# Mutating an antibody against chorismate mutase

The site on Actinomycetes chorismate mutase poses a problem of mixed chemistry. Its helices place small nonpolar residues among arginines and glutamates, so an antibody must cover hydrophobic surface without stranding charges away from water. All structures and binding effects described here are computed, not measured, and may be mistaken.

Target sequence: MPSVRAVRGATTVAEDTPRHIAAATRALVAELLVRNGLEREAVISLLFTCSPDLTSDTPALALREEGWEVPALCAADTAWAGAPGRTVRVLAHVTSFGPLAPVYLGDSAPTRPAQSPA

Starting antibody Fv: VH: QVQLQQSGPRLVRPSQTLSLTCAISGDSLTSGYAYWSWIRQSPSRGLEWLGRTFPFNPSDNYYAVSVKSRITVNPDTSRNQFTLQLNSVTPEDTALYYCARSSLVKNSYYAFDYWGQGTLVTVSS VL: QSALTQPASVSGSPGQSITISCTGTSSEIGGRKYVSWYQQHPDKAPKVLLYDVSKRPSGVSSRFSGSKSGNTASLTISGLQAEDQADYHCSSYVSVPNNVFGGGTKLTVL

Folding the sequences together gives this model.
């Protein structure tokens, strides 16, 4: 039967405005579900992080406006010299029958080979 | 109430650039709920999706493999319109070109729910 | 070149039901939720007829219905009318790069 699994994703955001953050977050979550064959009901929780240069709003508000009732939290990314800017990341816990693939929109894909499985 | 109005030339010479514009009324390019696409239609190929723009993440523009090296789709948020630029055209680019909207998060998920009127572009010398 | 296979033409008489098929792979149809159908009259833009396999937008007659089984999506038109004479296109959202289309089906009402 299905089991609890985790999947990652990220997107770049063109500008630090509430509208840009909300729209990019909606696209990221939508594509995370579509590419993994997931329904909204399969989502248990969402953990977002934002790069330090995204300060105008939180990704979780975009989901509330879409009628999501899933627990969500937003934290700040650790700031470091090589960290990419204007990035929203997500870690989703979902119920799934099979393996999941991460989703990277825009230029948000890691520039170094990933060592994490999901 | 949403309307997509196309404009641009109907005749383009081989090796030149095809440029078309899609003006939006009744909705906003910056609503955050849609992808904005160009699609073409020819008797030999049927409907063919060419490319899209999502203004909130410009690096998230996607293009069909068949035209990827020659195509750009650009939003113009100040004029509420987006453009197709297809470089180095040949007679095989002769087609009826449409702009279209698709929803990414709401009703009609990923269906093209609004289309422009179409522009027949002939590539000929 | 279409990714999805549709019959080139179908025909029916007024009052009959007809079905148009749209076949792909599991990655195009079988495993996908976002299958849509478009009606296109001569010299007109396509108009969305169905989305999510079987859902009708506001204003679309209940004579149009959709289904999916295995790798084949189907559009059924019941109570065929002269105004149904048009081209019909299927599409599936495959995410990357975007949508794929069928080759189109010309429906003739006899």
């Amino acid at each position: 039967m299905p089991s609890v699994r985790a999947v990652r994703g990220a997107t770049t955001v063109a500008e630090d405005t509430p509208r840009h953050i909300a729209a990019a977050t909606r696209a990221l979550v939508a594509e995370l579900l579509v590419r993994n064959g997931l329904e909204r009901e399969a989502v248990i929780s969402l953990l977002f992080t934002c790069s330090p240069d995204l300060t105008s709003d939180t990704p979780a508000l975009a989901l509330r406006e879409e009628g999501w009732e899933v627990p969500a939290l937003c934290a700040a990314d650790t700031a470091w010299a090589g960290a990419p800017g204007r990035t929203v990341r997500v870690l989703a816990h979902v119920t799934s029958f099979g393996p999941l693939a991460p989703v990277y929109l825009g230029d948000s894909a890691p520039t170094r080979p990933a060592q994490s499985p999901a | 109430q949403v309307q997509l109005q196309q404009s641009g030339p109907r005749l383009v010479r081989p090796s030149q650039t095809l440029s078309l514009t899609c003006a939006i009324s009744g909705d906003s390019l910056t609503s955050g709920y849609a992808y904005w696409s160009w699609i073409r239609q020819s008797p030999s190929r049927g409907l063919e999706w060419l490319g899209r723009t999502f203004p909130f993440n410009p690096s998230d523009n996607y293009y069909a493999v068949s035209v990827k090296s020659r195509i750009t789709v650009n939003p113009d948020t100040s004029r509420n319109q987006f453009t197709l630029q297809l470089n180095s055209v040949t007679p095989e680019d002769t087609a009826l070109y449409y702009c279209a909207r698709s929803s990414l998060v709401k009703n009609s998920y990923y269906a093209f729910d609004y289309w422009g009127q179409g522009t027949l572009v002939t590539v000929s010398s | 070149q279409s990714a999805l296979t549709q019959p080139a033409s179908v025909s029916g008489s007024p009052g009959q039901s007809i079905t148009i098929s749209c076949t792909g792979t599991s990655s195009e149809i079988g495993g996908r939720k976002y299958v849509s159908w478009y009606q296109q009259h001569p010299d007109k833009a396509p108009k969305v007829l169905l989305y999510d396999v079987s859902k009708r937008p506001s204003g679309v007659s209940s004579r149009f219905s959709g289904s999916k089984s295995g790798n084949t999506a189907s559009l059924t038109i019941s109570g065929l009318q002269a105004e149904d004479q048009a081209d019909y296109h299927c599409s599936s959202y495959v995410s990357v790069p975007n949508n794929v289309f069928g080759g189109g089906t010309k429906l003739t009402v006899l």

The prefixes H: and L: mark the heavy and light chains, each numbered sequentially; unprefixed residues belong to the target. Each variant is compared with the parent, the best design so far, which only an improved variant replaces.

## H:phenylalanine 54 to threonine

H:Phe54, in CDR-H2, rests against the helical residues Ala23 and Ala27. Carrying threonine here, the modelled complex appears far less stable than the parent. No reliable pose emerges, but threonine is probably too short to cover the alanine methyl groups as the ring does.

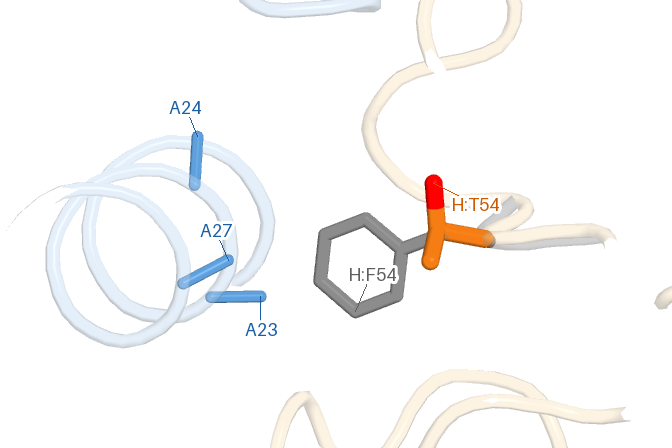
H:phenylalanine 54 (gray) to threonine (orange), with target residues Ala23, Ala24 and Ala27 in blue. These views use one predicted model apiece and draw its polar contacts as dashes; the text counts only contacts that most of the models share.

## H:aspartate 60 to phenylalanine

H:Asp60, also in CDR-H2, lies against Leu105. With phenylalanine, the predicted hold on the target loosens. The ring keeps Leu105 and reaches Ala27, and L:Arg32 gains a hydrogen bond to the Val34 backbone. However, hydrogen bonds to Thr11, Ala14 and Glu66 disappear, suggesting that the added bulk shifts the heavy-chain loops.

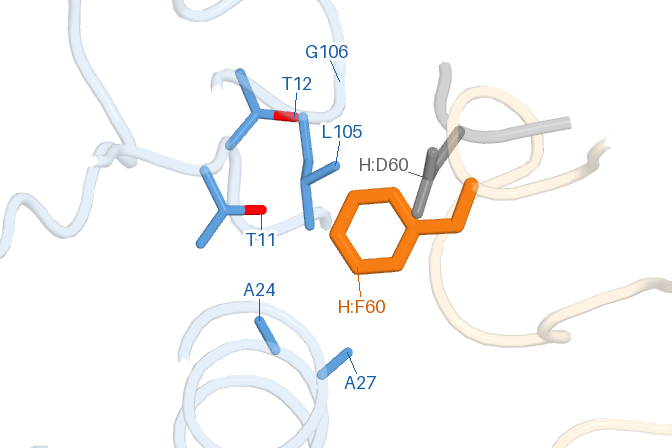
H:aspartate 60 to phenylalanine, with Ala27 and Leu105.

## H:lysine 106 to serine

H:Lys106, in CDR-H3, has no lasting target contact. Following mutation to serine, predicted affinity is roughly maintained. Serine likewise finds no partner. Contacts gained elsewhere with Ala30 and Gly37 may offset the loss of the Ala14 hydrogen bond and a salt bridge to Glu39.

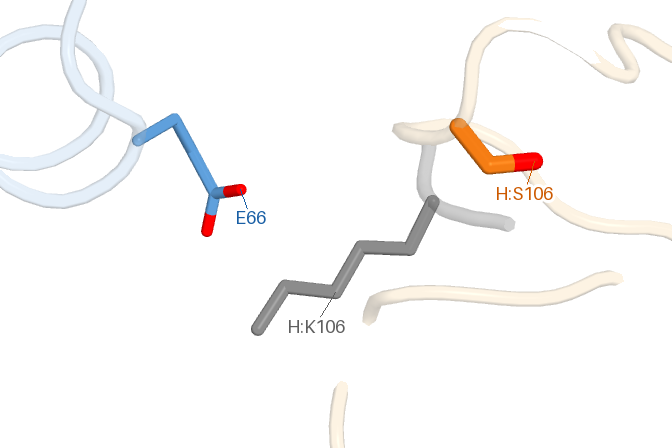
H:lysine 106 to serine, with Glu66.

## H:phenylalanine 56 to lysine

H:Phe56, in CDR-H2, nestles against Arg19, His20 and Ala23, while its backbone hydrogen-bonds to that of Ala14. Introducing lysine brings a large decline in predicted binding. The pose is uncertain, but a likely cost is exchanging a ring for a positive charge beside Arg19.

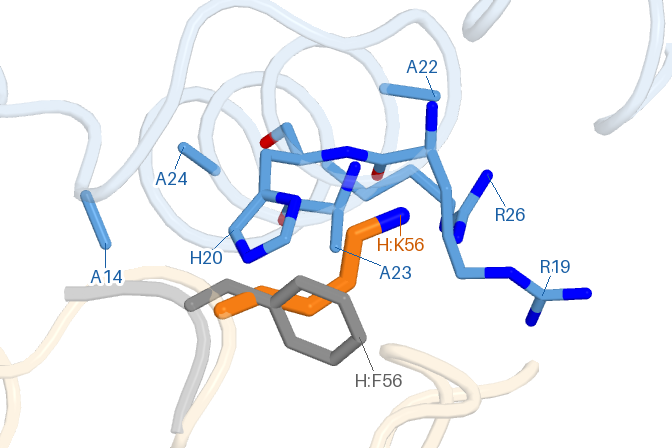
H:phenylalanine 56 to lysine, overlaid on the parent's pose, with Arg19, His20 and Ala23.

## H:phenylalanine 54 to arginine

Arginine replaces the ring covering Ala23 and Ala27. According to the prediction, this variant binds far worse than the parent. It cannot be placed reliably. Length alone seems insufficient, since alanines offer nothing to compensate a buried charge.

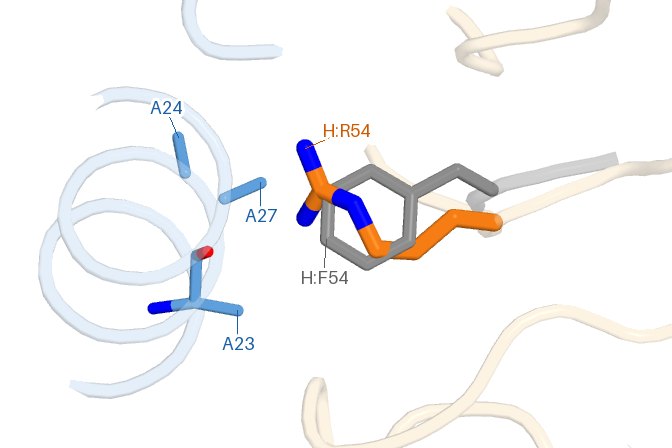
H:phenylalanine 54 to arginine, overlaid on the parent's pose, with Ala23, Ala24 and Ala27.

## H:proline 58 to alanine

H:Pro58, in CDR-H2, touches Ala14. In predicted binding, the alanine variant outperforms the parent, and it is carried forward. The H:Ala58 backbone hydrogen-bonds to Thr12. Removing the proline ring frees an amide hydrogen and relaxes the backbone, either of which could allow this bond.

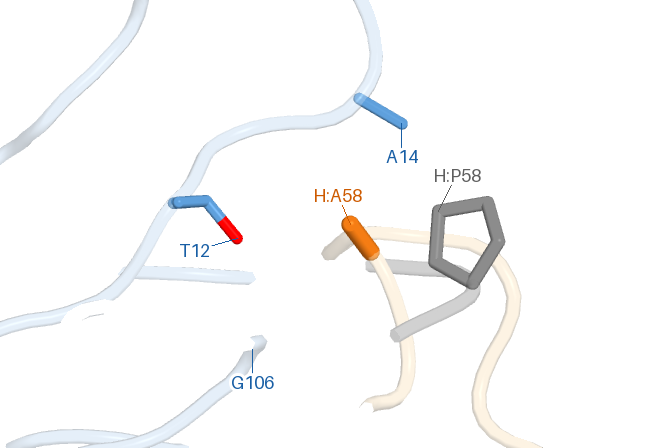
H:proline 58 to alanine, with Thr12, Ala14 and Gly106.

## H:asparagine 57 to leucine

In the new parent, H:Asn57 hydrogen-bonds to Thr11 and touches Gly106. With leucine, the modelled hold tightens, and this variant becomes the parent. H:Leu57 fits against Ala24, Leu105 and Gly106, and H:Ser59 also meets Gly106. Burying this nonpolar patch apparently outweighs the lost hydrogen bond.

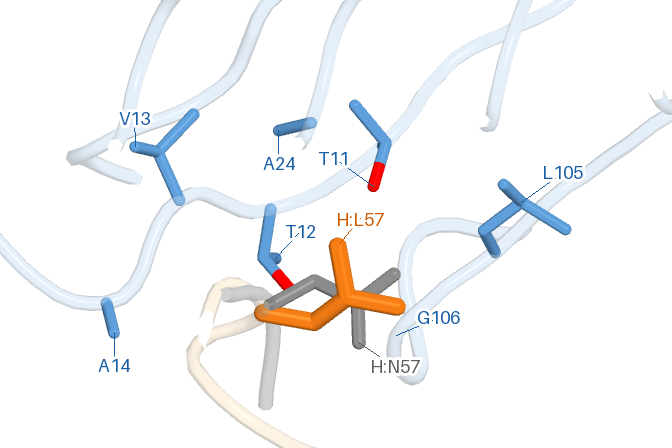
H:asparagine 57 to leucine, with Thr11, Ala24, Leu105 and Gly106.

## H:tyrosine 33 to arginine and H:phenylalanine 56 to leucine

H:Tyr33, in CDR-H1, leans on Arg26 and hydrogen-bonds to Glu66, while H:Phe56 covers Arg19, His20 and Ala23. Carrying both mutations, the computed complex appears less stable than the parent. H:Arg33 sits near the like-charged Arg26, H:Leu56 no longer reaches Arg19, and H:Ser59 leaves Gly106. Repulsion and reduced packing may both contribute, but this variant cannot separate them.

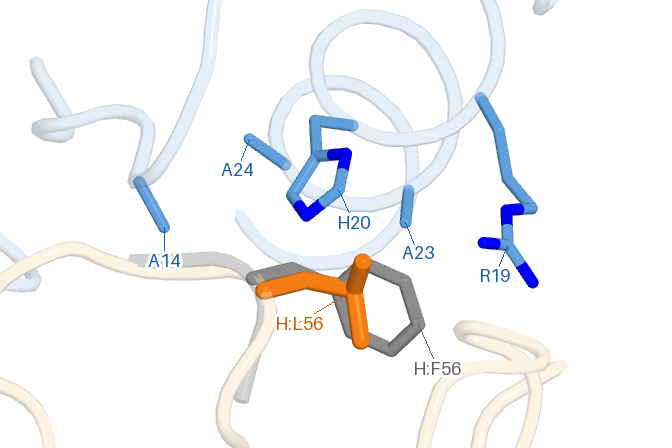
H:phenylalanine 56 to leucine, with Arg19, His20 and Ala23.

## H:phenylalanine 54 to tryptophan and L:valine 96 to glutamate

H:Phe54 covers Ala23 and Ala27, whereas L:Val96, in CDR-L3, only grazes Arg35. Following both mutations, predicted affinity decreases sharply relative to the parent. No dependable pose results. Tryptophan may be too large for the alanine patch, although the glutamate could also be responsible.

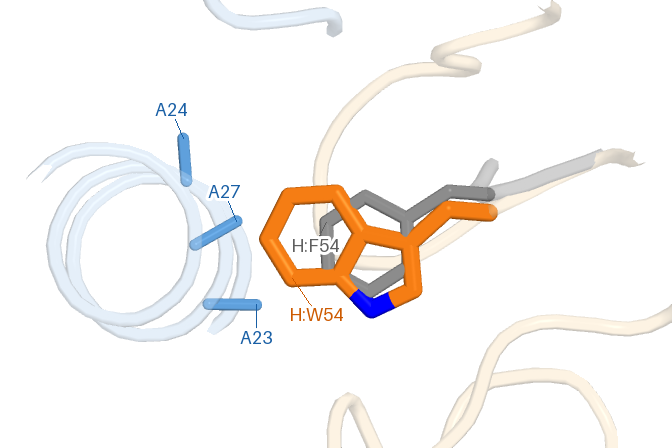
H:phenylalanine 54 to tryptophan, overlaid on the parent's pose, with Ala23, Ala24 and Ala27.

## H:tyrosine 33 to lysine

H:Tyr33 contacts Arg26 and Glu66. Introducing lysine gives no appreciable shift in predicted binding. H:Lys33 still lies along Arg26 but lacks the Glu66 hydrogen bond. That bond therefore seems dispensable, and positive charge here is not necessarily harmful.

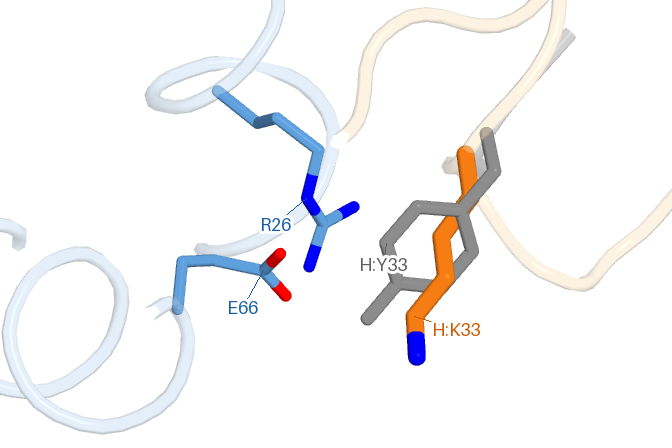
H:tyrosine 33 to lysine, with Arg26 and Glu66.

## H:phenylalanine 56 to threonine

Threonine replaces the ring spanning Arg19, His20 and Ala23. According to the prediction, this variant binds worse than the parent. Like leucine, threonine keeps His20, Ala23 and the Ala14 backbone bond but loses Arg19, suggesting that the ring's reach matters. A hydrogen bond gained between H:Tyr62 and Arg35 apparently does not compensate.

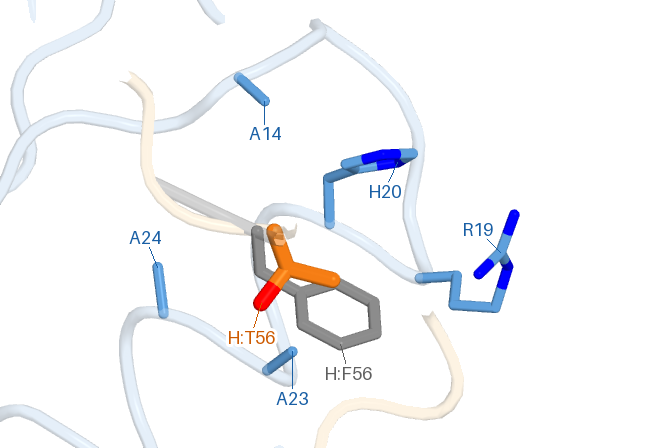
H:phenylalanine 56 to threonine, with Ala14, Arg19, His20 and Ala23.

## H:leucine 57 to lysine

H:Leu57 sits against Ala24, Leu105 and Gly106. In predicted binding, the lysine variant greatly underperforms the parent. Its pose is unresolved, but burying a charge in the patch that suits leucine is probably costly.

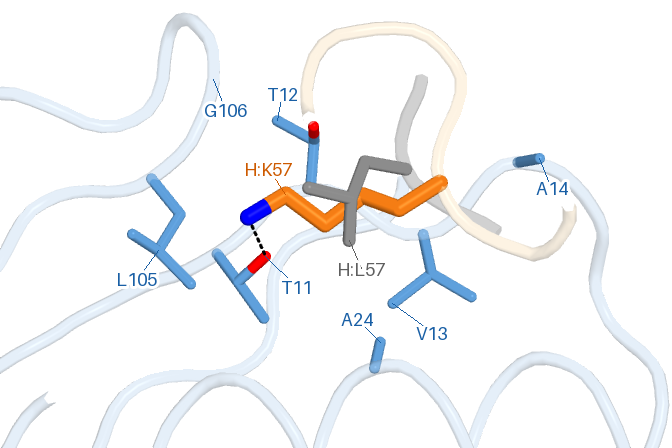
H:leucine 57 to lysine, with Ala24, Leu105 and Gly106.

## H:leucine 57 to asparagine and H:alanine 58 to glycine

H:Leu57 covers that same patch, while H:Ala58 touches Thr12 and hydrogen-bonds to it. Carrying both mutations, the modelled complex appears far less stable than the parent. No trustworthy pose is found. Asparagine is accommodated beside H:Ala58 in an earlier parent, so glycine's flexibility may compound the loss of leucine packing.

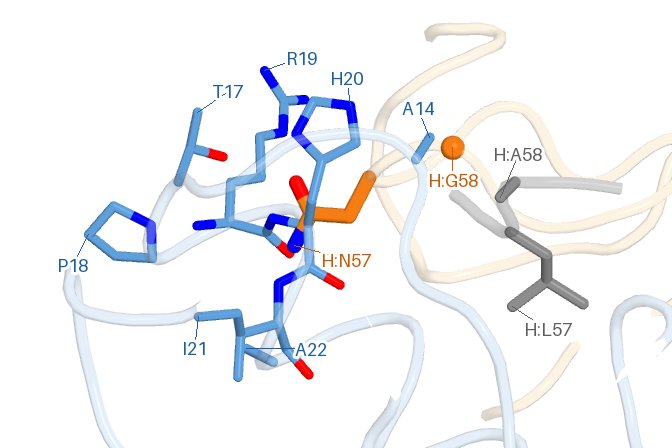
H:leucine 57 to asparagine and H:alanine 58 to glycine, overlaid on the parent's pose, with Ala14, Arg19 and His20.

## H:valine 105 to methionine and H:serine 108 to tyrosine

In CDR-H3, H:Val105 just brushes Glu66, and H:Ser108 has no persistent target contact. With both mutations, the predicted hold tightens, and both are carried forward. H:Met105 extends among Arg26, Ala30, Leu63, Glu66 and Trp68, and its backbone hydrogen-bonds to Arg40. H:Leu104 meets Ala27, while L:Arg32 reaches Gly37 and Glu39 as L:Lys33 loses its Glu39 salt bridge. Because H:Tyr108 finds no steady partner, the long, flexible methionine offers a plausible explanation, but neither mutation is tested alone.

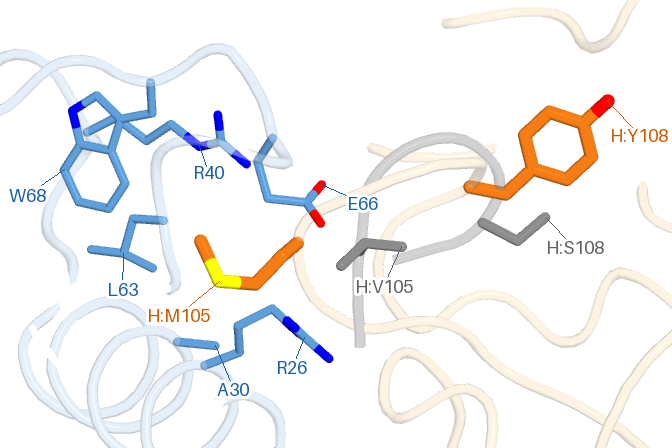
H:valine 105 to methionine and H:serine 108 to tyrosine, with Arg26, Ala30, Arg40, Leu63, Glu66 and Trp68.

## H:glycine 32 to methionine

H:Gly32, in CDR-H1, hydrogen-bonds through its backbone to Arg26. Following mutation to methionine, predicted affinity decreases greatly relative to the parent. The geometry is uncertain, but a side chain here may crowd the helix or disfavor a turn that glycine permits.

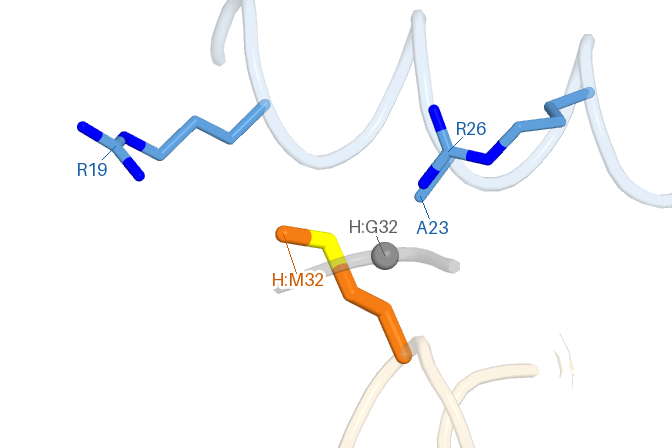
H:glycine 32 to methionine, with Arg19, Ala23 and Arg26.

## What the target asks of a binder

The best design combines H:asparagine 57 to leucine, H:proline 58 to alanine, H:valine 105 to methionine and H:serine 108 to tyrosine. It is predicted to bind far better than the starting antibody, through a confidently modelled interface.

Final sequence: VH: QVQLQQSGPRLVRPSQTLSLTCAISGDSLTSGYAYWSWIRQSPSRGLEWLGRTFPFLASDNYYAVSVKSRITVNPDTSRNQFTLQLNSVTPEDTALYYCARSSLMKNYYYAFDYWGQGTLVTVSS VL: QSALTQPASVSGSPGQSITISCTGTSSEIGGRKYVSWYQQHPDKAPKVLLYDVSKRPSGVSSRFSGSKSGNTASLTISGLQAEDQADYHCSSYVSVPNNVFGGGTKLTVL

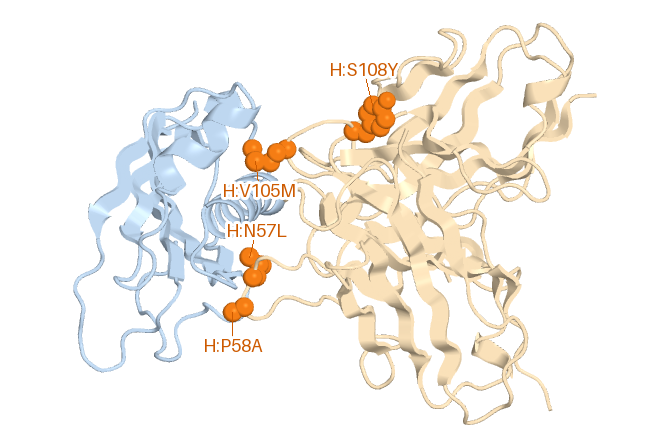
The final complex, with the target pale blue, the antibody pale orange and the mutated side chains as orange spheres.

The predictions favor fitted nonpolar side chains: phenylalanine at H:54 over Ala23 and Ala27, phenylalanine at H:56 reaching Arg19, and leucine at H:57 against Ala24 and Leu105. They also favor methionine at H:105 near Leu63 and Trp68, at least alongside H:Tyr108. Glycine at H:32 and alanine at H:58 suit the backbone bonds to Arg26 and Thr12. H:Tyr35, H:Tyr110, L:Tyr34 and L:Tyr93 engage Glu31 or Val34, though their importance is untested, while H:33 tolerates lysine and H:106 serine. The predictions disfavor positive charge at H:54, H:56 or H:57, threonine in place of either phenylalanine, and added bulk at H:32 or H:60.